Designing a minibinder against an Actinomycetes tyrosine phosphatase domain protein

The site on this target, a tyrosine specific protein phosphatases domain-containing protein from Actinomycetes, posed a problem of mixed chemistry. It offered a strand with backbone groups available for hydrogen bonding, and small nonpolar side chains interspersed with arginines. A binder had to satisfy the polar backbone and cover nonpolar surface while accommodating positive charges that are costly to remove from water.

The target sequence, which may be one domain of the full protein, was: MTPEPSGPVLHTVDRPHRPGRLRTMARPRGGAHLAGDMAALRDAGVDVVVCALPEAERADRGLTDEPRLAEAAGLRFVALPVPDFTVPSVPAVLPPLRELTEGLRTGAHVVAHCRRGIDRSSLIAVCLMMLEGSAPEPPWAAVRRARCARVPDTEEQHAWTLEFFRRISPRGQDGSPTARR

The starting design was a minibinder of 65 residues: MEYEIEVSDDLKLRYRAKGKILEVVIYSKNPDYLSDEDYEALKKVLRKLAKEYGVSVIIIDSEPQ

Computed backbone of the complex, before any changes:
């Protein structure tokens, strides 16, 4: 695909009465355009770029240098790899998600991307909003509106967010086993 | 300074260009999703606007009509 003339397209996830800004986008253009895309994000006031692409997928899309170029532009880069059409391990993603939620609380502008900016980045956005105290459905409604798209894409993703919510609840952290194994 | 475009019967947008940023508010009768036809029409309009104003970033907000 030829380069888009506009660069990044940021979709606002509405979070009434919450500080900071949360947006999603498709992957940056990559290659020769990557430095320019990172600069454009910074100029728009973005503080943190969260990437849901596993490292091999980033490389395949010309994004190998994304962490370095994001940092050079003044952005913080956070990797939260989620293989396509899967869900992540809750213990693996919870610590960086808590750090991102604290960033939002202090006013940061966080942008999450995956390949198209619809599935995996929406999952990340939903998790961040659940960590802010929301039950799962209002965040899903917010990302559906933001992307104008059907999300969650699968019942597995939806069920996973219910489990995530259970685990971040005070009782859920000490709570009942959900299954034998 | 804000302008408005009817993208389809179910979708309109208001926009403003400021420097290298295009700020867009989308108003849809279907707040949870767009049809594939409306989504493609929206992308075409955004590409045209981005080219016309020479912007490097588009920021999209959504509101119910």
């Amino acid at each position: 695909m030829t380069p888009e003339p506009s660069g990044p397209v940021l979709h606002t996830v509405d979070r009434p009465h919450r500080p900071g800004r949360l947006r999603t986008m498709a992957r940056p253009r990559g290659g020769a355009h990557l430095a320019g895309d990172m600069a454009a994000l910074r100029d728009a006031g973005v503080d943190v770029v969260v990437c849901a692409l596993p490292e091999a997928e980033r490389a395949d899309r010309g994004l190998t240098d994304e962490p370095r170029l994001a940092e050079a532009a003044g952005l913080r880069f956070v990797a939260l790899p989620v293989p396509d059409f899967t869900v992540p391990s809750v213990p693996a993603v919870l610590p960086p998600l808590r750090e991102l939620t604290e960033g939002l609380r202090t006013g940061a502008h966080v942008v999450a991307h995956c390949r198209r900016g619809i599935d995996r980045s929406s999952l990340i956005a939903v998790c961040l909003m659940m960590l802010e105290g929301s039950a799962p459905e209002p965040p899903w409604a917010a990302v559906r509106r933001a992307r104008c798209a059907r999300v969650p894409d699968t019942e597995e993703q939806h069920a996973w967010t219910l489990e995530f919510f259970r685990r971040i609840s005070p009782r859920g952290q000490d709570g009942s086993p959900t299954a034998r194994r | 300074m804000e302008y408005e475009i009817e993208v389809s019967d179910d979708l309109k947008l208001r926009y403003r260009a400021k420097g290298k940023i295009l700020e867009v508010v989308i108003y849809s009768k279907n707040p949870d999703y767009l049809s594939d036809e409306d989504y493609e029409a929206l992308k075409k309009v955004l590409r045209k606007l981005a080219k016309e104003y020479g912007v490097s970033v588009i920021i999209i907000d959504s509101e119910p009509q």

All structures and effects on binding described here were computational predictions, and none was measured.

In the starting model, the binder's fourth strand paired with the target, its Ile58 and Ile60 making backbone hydrogen bonds to target Pro8, Leu10 and Thr12. Binder Ile21 and Val57 rested against the target helix that carries Ala44. Elsewhere, binder loop residues 32 to 34, together with Ser62 and Pro64, met the arginine-rich target stretch from Arg144 to Arg150. Each step made one edit to the baseline, meaning the best design up to that point.

In step 1, the Tyr33→Leu edit severely compromised predicted affinity for the target. Tyr33, in the binder's loop, had lain against target Ala149 and Arg150, and with leucine there the binder could no longer be placed reliably. An aromatic ring offers an arginine a broad, flat face, which a shorter aliphatic side chain probably could not replace. Tyrosine was kept.

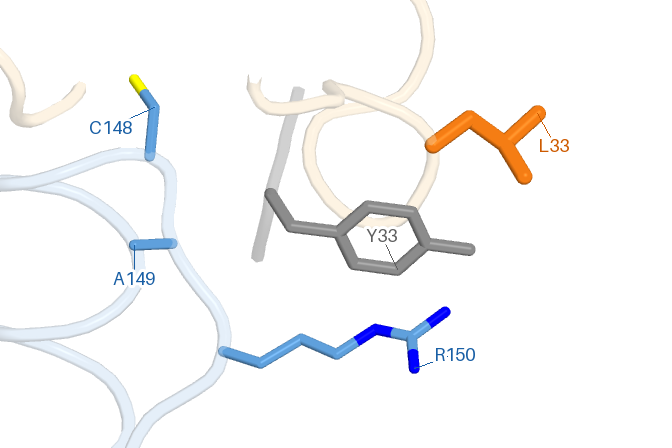
Tyr33→Leu is overlaid on the earlier design's pose, with the old side chain in gray, the new one in orange and target Cys148, Ala149 and Arg150 in blue. Throughout, dashed lines are the polar contacts of just the one model drawn; only those that persist from model to model count as bonds in the text.

The Ile58→Arg variant of step 2 was predicted to bind far less strongly. Ile58, on the binder's fourth strand, had hydrogen bonded to the backbone of target Pro8 and Leu10 while packing against Val9. The variant had no dependable bound arrangement. A long, charged side chain was presumably a poor partner for the valine and may have unsettled the strand pairing. The edit was dropped.

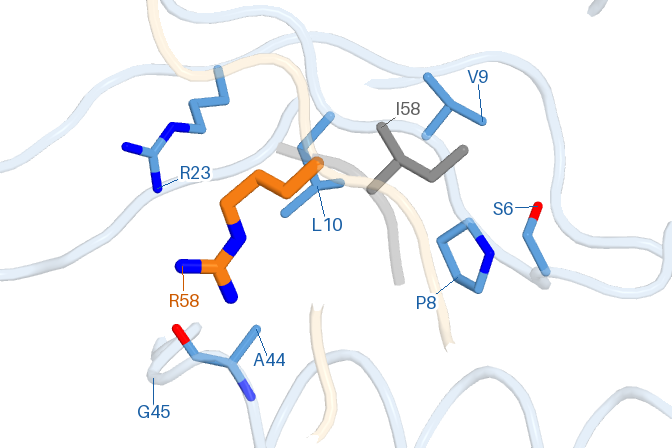
Ile58→Arg is overlaid on the earlier pose, near target Pro8, Val9, Leu10 and Arg23.

In step 3, Ile21→Met made the binder engage the target worse, according to the prediction. Ile21, on the binder's third strand, had touched target Ala44, whereas methionine made no lasting contact with the target. The compact, branched isoleucine may have covered this small nonpolar spot more readily than a flexible chain could. The starting design remained the baseline.

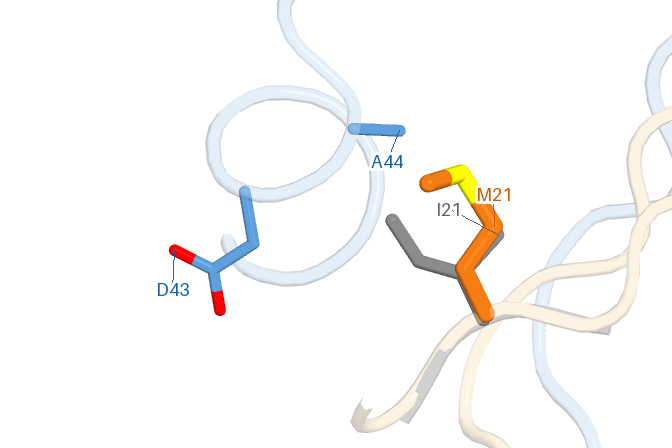
Ile21→Met is shown with target Asp43 and Ala44.

For Ile58→Val, in step 4, computed affinity was heavily compromised. Where isoleucine had met target Val9 and paired with the neighboring backbone, valine left the binder's position uncertain. Valine is also nonpolar, beta-branched and well suited to strands, but it is one carbon smaller. This suggested that the reach of the side chain mattered as well as its chemical class, although the contacts did not explain so large a loss. Ile58 stayed.

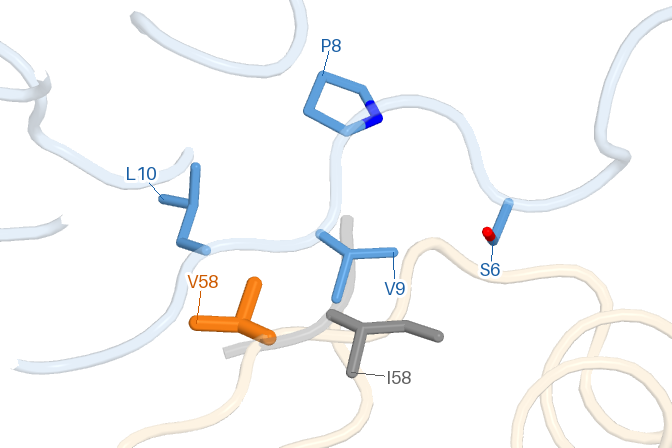
Ile58→Val is superimposed on the earlier pose, beside target Pro8, Val9 and Leu10.

Ser62→Met, in step 5, was predicted to favor complex formation. On the binder's fourth strand, Ser62 had touched target Arg145 and hydrogen bonded to its backbone. Methionine gave up that bond but spread across Arg145, Ala146 and Cys148. The wider nonpolar contact probably outweighed a hydrogen bond that water could also supply. This variant became the baseline.

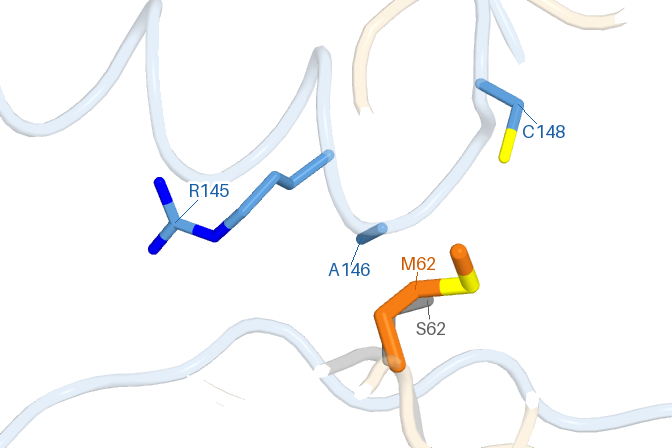
Ser62→Met is shown with target Arg145, Ala146 and Cys148.

Relative to that baseline, Ile60→Leu in step 6 made the modelled interaction much weaker. Binder Ile60 had sat against target Val9, with its backbone bonded to Leu10 and Thr12, and the leucine variant yielded no trustworthy complex. The two side chains are isomers, so shape was a likelier cause than size. Moving the branch away from the backbone may have spoiled the fit and lowered the preference for a strand conformation. Isoleucine was retained.

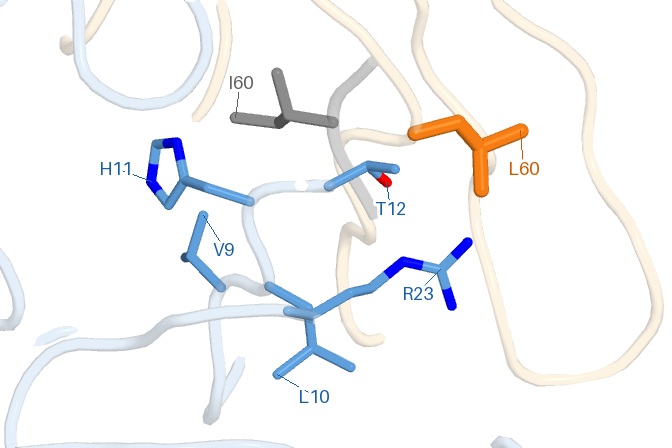
Ile60→Leu is overlaid on the earlier pose, alongside target Val9, Leu10, His11 and Thr12.

In step 7, the Asp61→Thr edit boosted predicted affinity. Both residues, on the binder's fourth strand, hydrogen bonded to target Thr12 and packed against it, so the contacts alone did not account for the gain. Threonine suits a strand much better than aspartate and is cheaper to remove from water, either of which could have helped. Thr61 was carried forward with Met62.

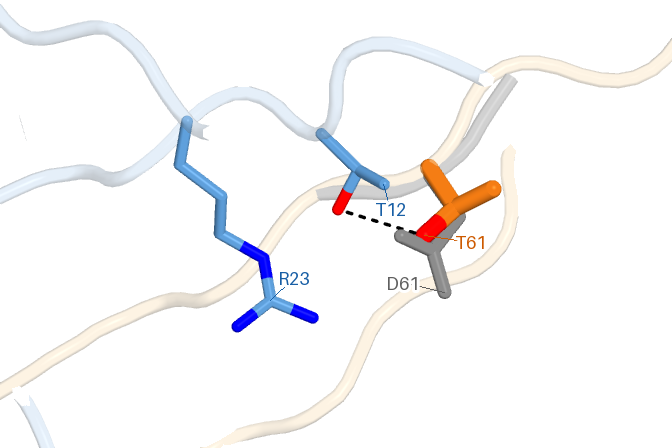
Asp61→Thr is shown with target Thr12 and Arg23.

The Tyr39→Arg variant of step 8 was expected to bind about as strongly as the baseline. Tyr39, in the binder's first helix, had made no consistent contact with the target. Arginine formed a hydrogen bond to the backbone of target Cys148, and binder Pro31 came to rest against target Arg145. The cost of holding a long, well-hydrated side chain in place may have cancelled these gains. The edit was not adopted.

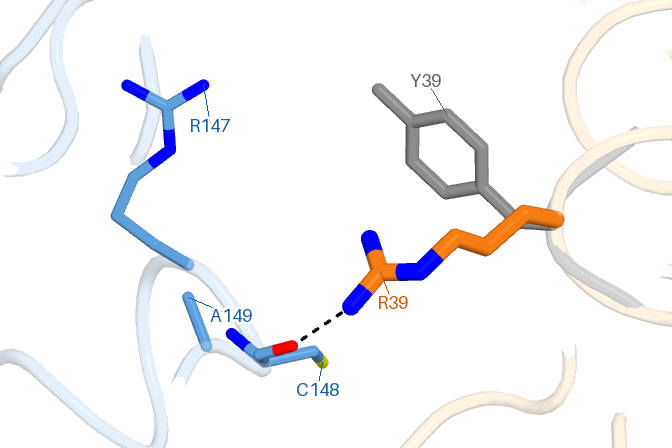
Tyr39→Arg is shown with target Arg147, Cys148 and Ala149.

In step 9, Pro31→Leu made no appreciable difference to predicted binding. Proline, in the binder's loop, had only grazed target Arg144, Arg145 and Cys148, while leucine settled against Arg145. Contact with a mobile arginine may have been worth little, or losing the rigidity of proline may have offset it. The baseline kept Pro31.

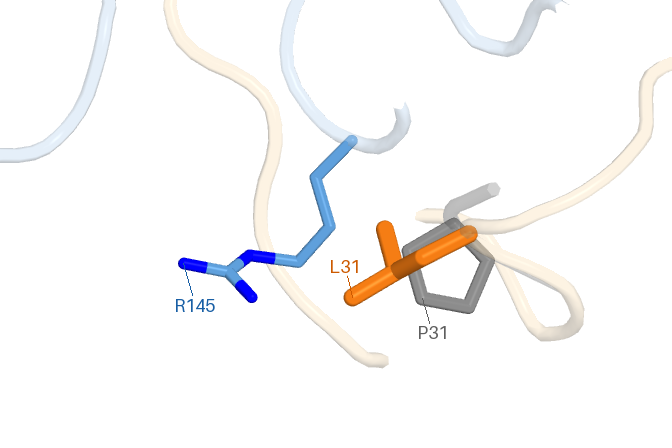
Pro31→Leu is shown with target Arg145.

For Ile58→Asp, in step 10, computed affinity fell sharply. No reliable complex emerged to replace the one in which binder Ile58 had covered target Val9 and bonded to Pro8 and Leu10. Aspartate is short, charged and a poor strand former. Taken with the arginine and valine results, this suggested that the position needed both the nonpolar character and the full size of isoleucine. The edit was discarded.

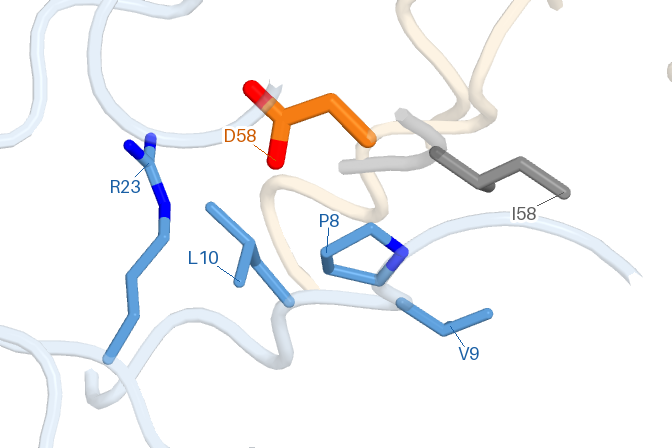
Ile58→Asp is superimposed on the earlier pose, near target Pro8, Val9, Leu10 and Arg23.

Met62→Arg, in step 11, was predicted to disfavor complex formation. The binder's methionine had covered target Arg145, Ala146 and Cys148, but arginine merely brushed Arg145. Its positive charge was probably unwelcome beside an arginine-rich stretch, and its polar tip was ill suited to alanine and cysteine. Met62 stayed in the baseline.

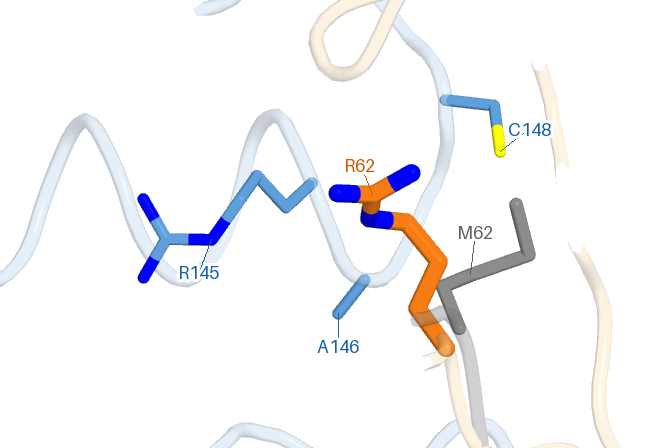
Met62→Arg is shown with target Arg145, Ala146 and Cys148.

Compared with the baseline, Ile60→Tyr in step 12 made the modelled interaction weaker. The binder's backbone bonds to target Leu10 and Thr12 survived, but the ring lay against His11 instead of Val9. Binder Ile59 also lost its contact with target Leu10, and Met62 its contact with Ala146. Target Arg145 gained packing from binder Pro31 and a salt bridge from Asp32, but these apparently did not repay the disturbed packing along the strand. The baseline was unchanged.

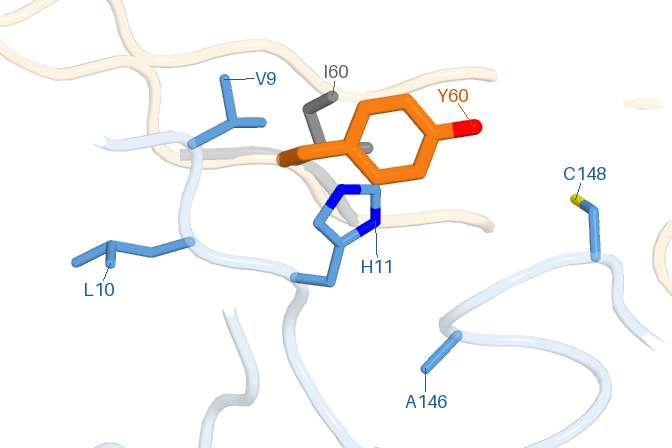
Ile60→Tyr is shown with target Val9, Leu10, His11, Ala146 and Cys148.

In step 13, the Ile60→Thr edit greatly reduced predicted affinity. Threonine touched target Thr12 and hydrogen bonded to it, but isoleucine's contact with Val9 and its backbone pairing with Leu10 and Thr12 were gone. The binder shifted, and its Val57 left target Leu10, Ala40 and Ala44. In the new position, binder Lys20 formed a salt bridge with target Asp43, while binder Pro31 and Ser56 met target Arg145 and Pro8, respectively. Since threonine is also beta-branched, branching alone seemed insufficient without isoleucine's nonpolar bulk. Ile60 was kept.

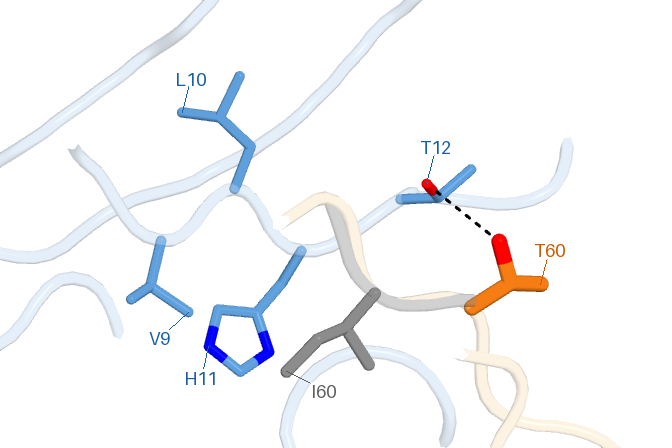
Ile60→Thr is shown with target Val9, Leu10, His11 and Thr12.

The Ile59→Arg variant of step 14 was predicted to bind much less strongly. Ile59, on the binder's pairing strand, had packed against target Leu10 and Arg23, and the variant could not be positioned with any certainty. The edit probably both removed a nonpolar partner for the leucine and brought a positive charge close to the target's arginine. It was not carried forward.

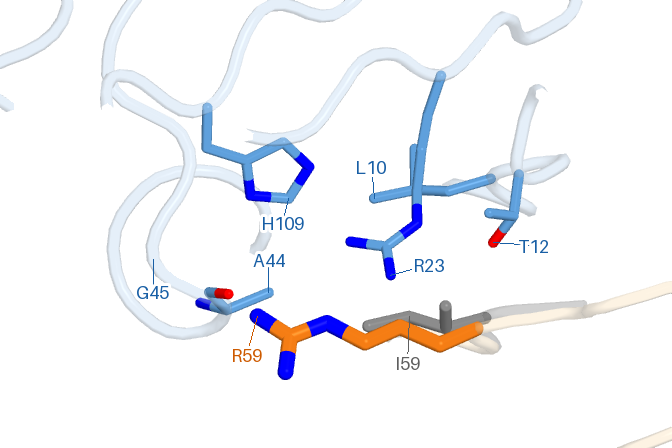
Ile59→Arg is overlaid on the earlier pose, among target residues including Leu10, Thr12, Arg23 and Ala44.

In step 15, Met62→Lys made the design bind worse in the prediction. The binder's lysine kept contact with target Cys148 but lost methionine's contacts with Arg145 and Ala146. Lysine, like arginine, is long and flexible, so length alone did not seem to explain methionine's advantage. An uncharged, nonpolar chain was the likelier requirement, and methionine was retained.

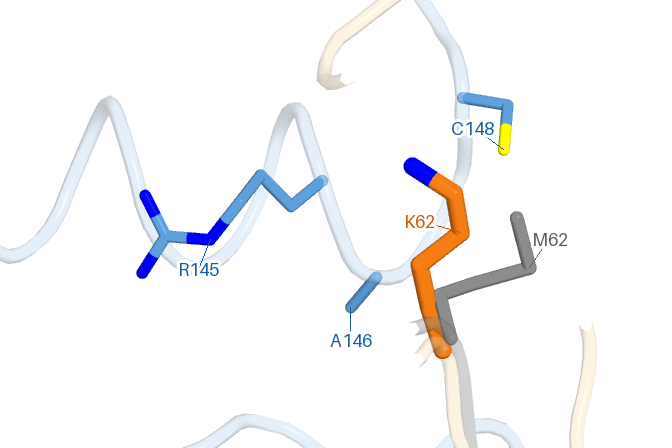
Met62→Lys is shown with target Arg145, Ala146 and Cys148.

The best design overall carried Asp61→Thr + Ser62→Met. It was predicted to bind far better than the starting design, and its interface was modelled with confidence. Its sequence was: MEYEIEVSDDLKLRYRAKGKILEVVIYSKNPDYLSDEDYEALKKVLRKLAKEYGVSVIIITMEPQ

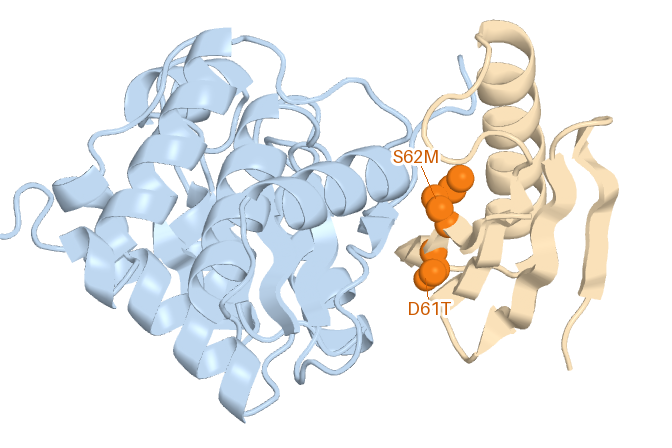
The whole final complex is shown with the target in pale blue, the binder in pale orange and the side chains from Asp61→Thr + Ser62→Met as orange spheres.

Taken together, the predictions favored a binder whose fourth strand paired with the target backbone from Pro8 to Thr12, with isoleucine at binder positions 58, 59 and 60 to pack against target Val9, Leu10 and Arg23. Every replacement tried at those positions lowered predicted binding, even the conservative Ile58→Val and Ile60→Leu. Further along the strand, the predictions preferred neutral threonine to aspartate at position 61, bonded to target Thr12, and a long nonpolar methionine at position 62, spread over target Arg145, Ala146 and Cys148. They also favored keeping the binder's aromatic Tyr33 against target Arg150 and its branched Ile21 against target Ala44.

The changes to avoid, on these predictions, were charge at binder position 58, positive charge at 59 or 62, and altered side-chain size or shape at 58 or 60. Extra contacts from binder positions 31 and 39 brought no clear benefit, and new salt bridges did not make up for lost packing along the paired strand.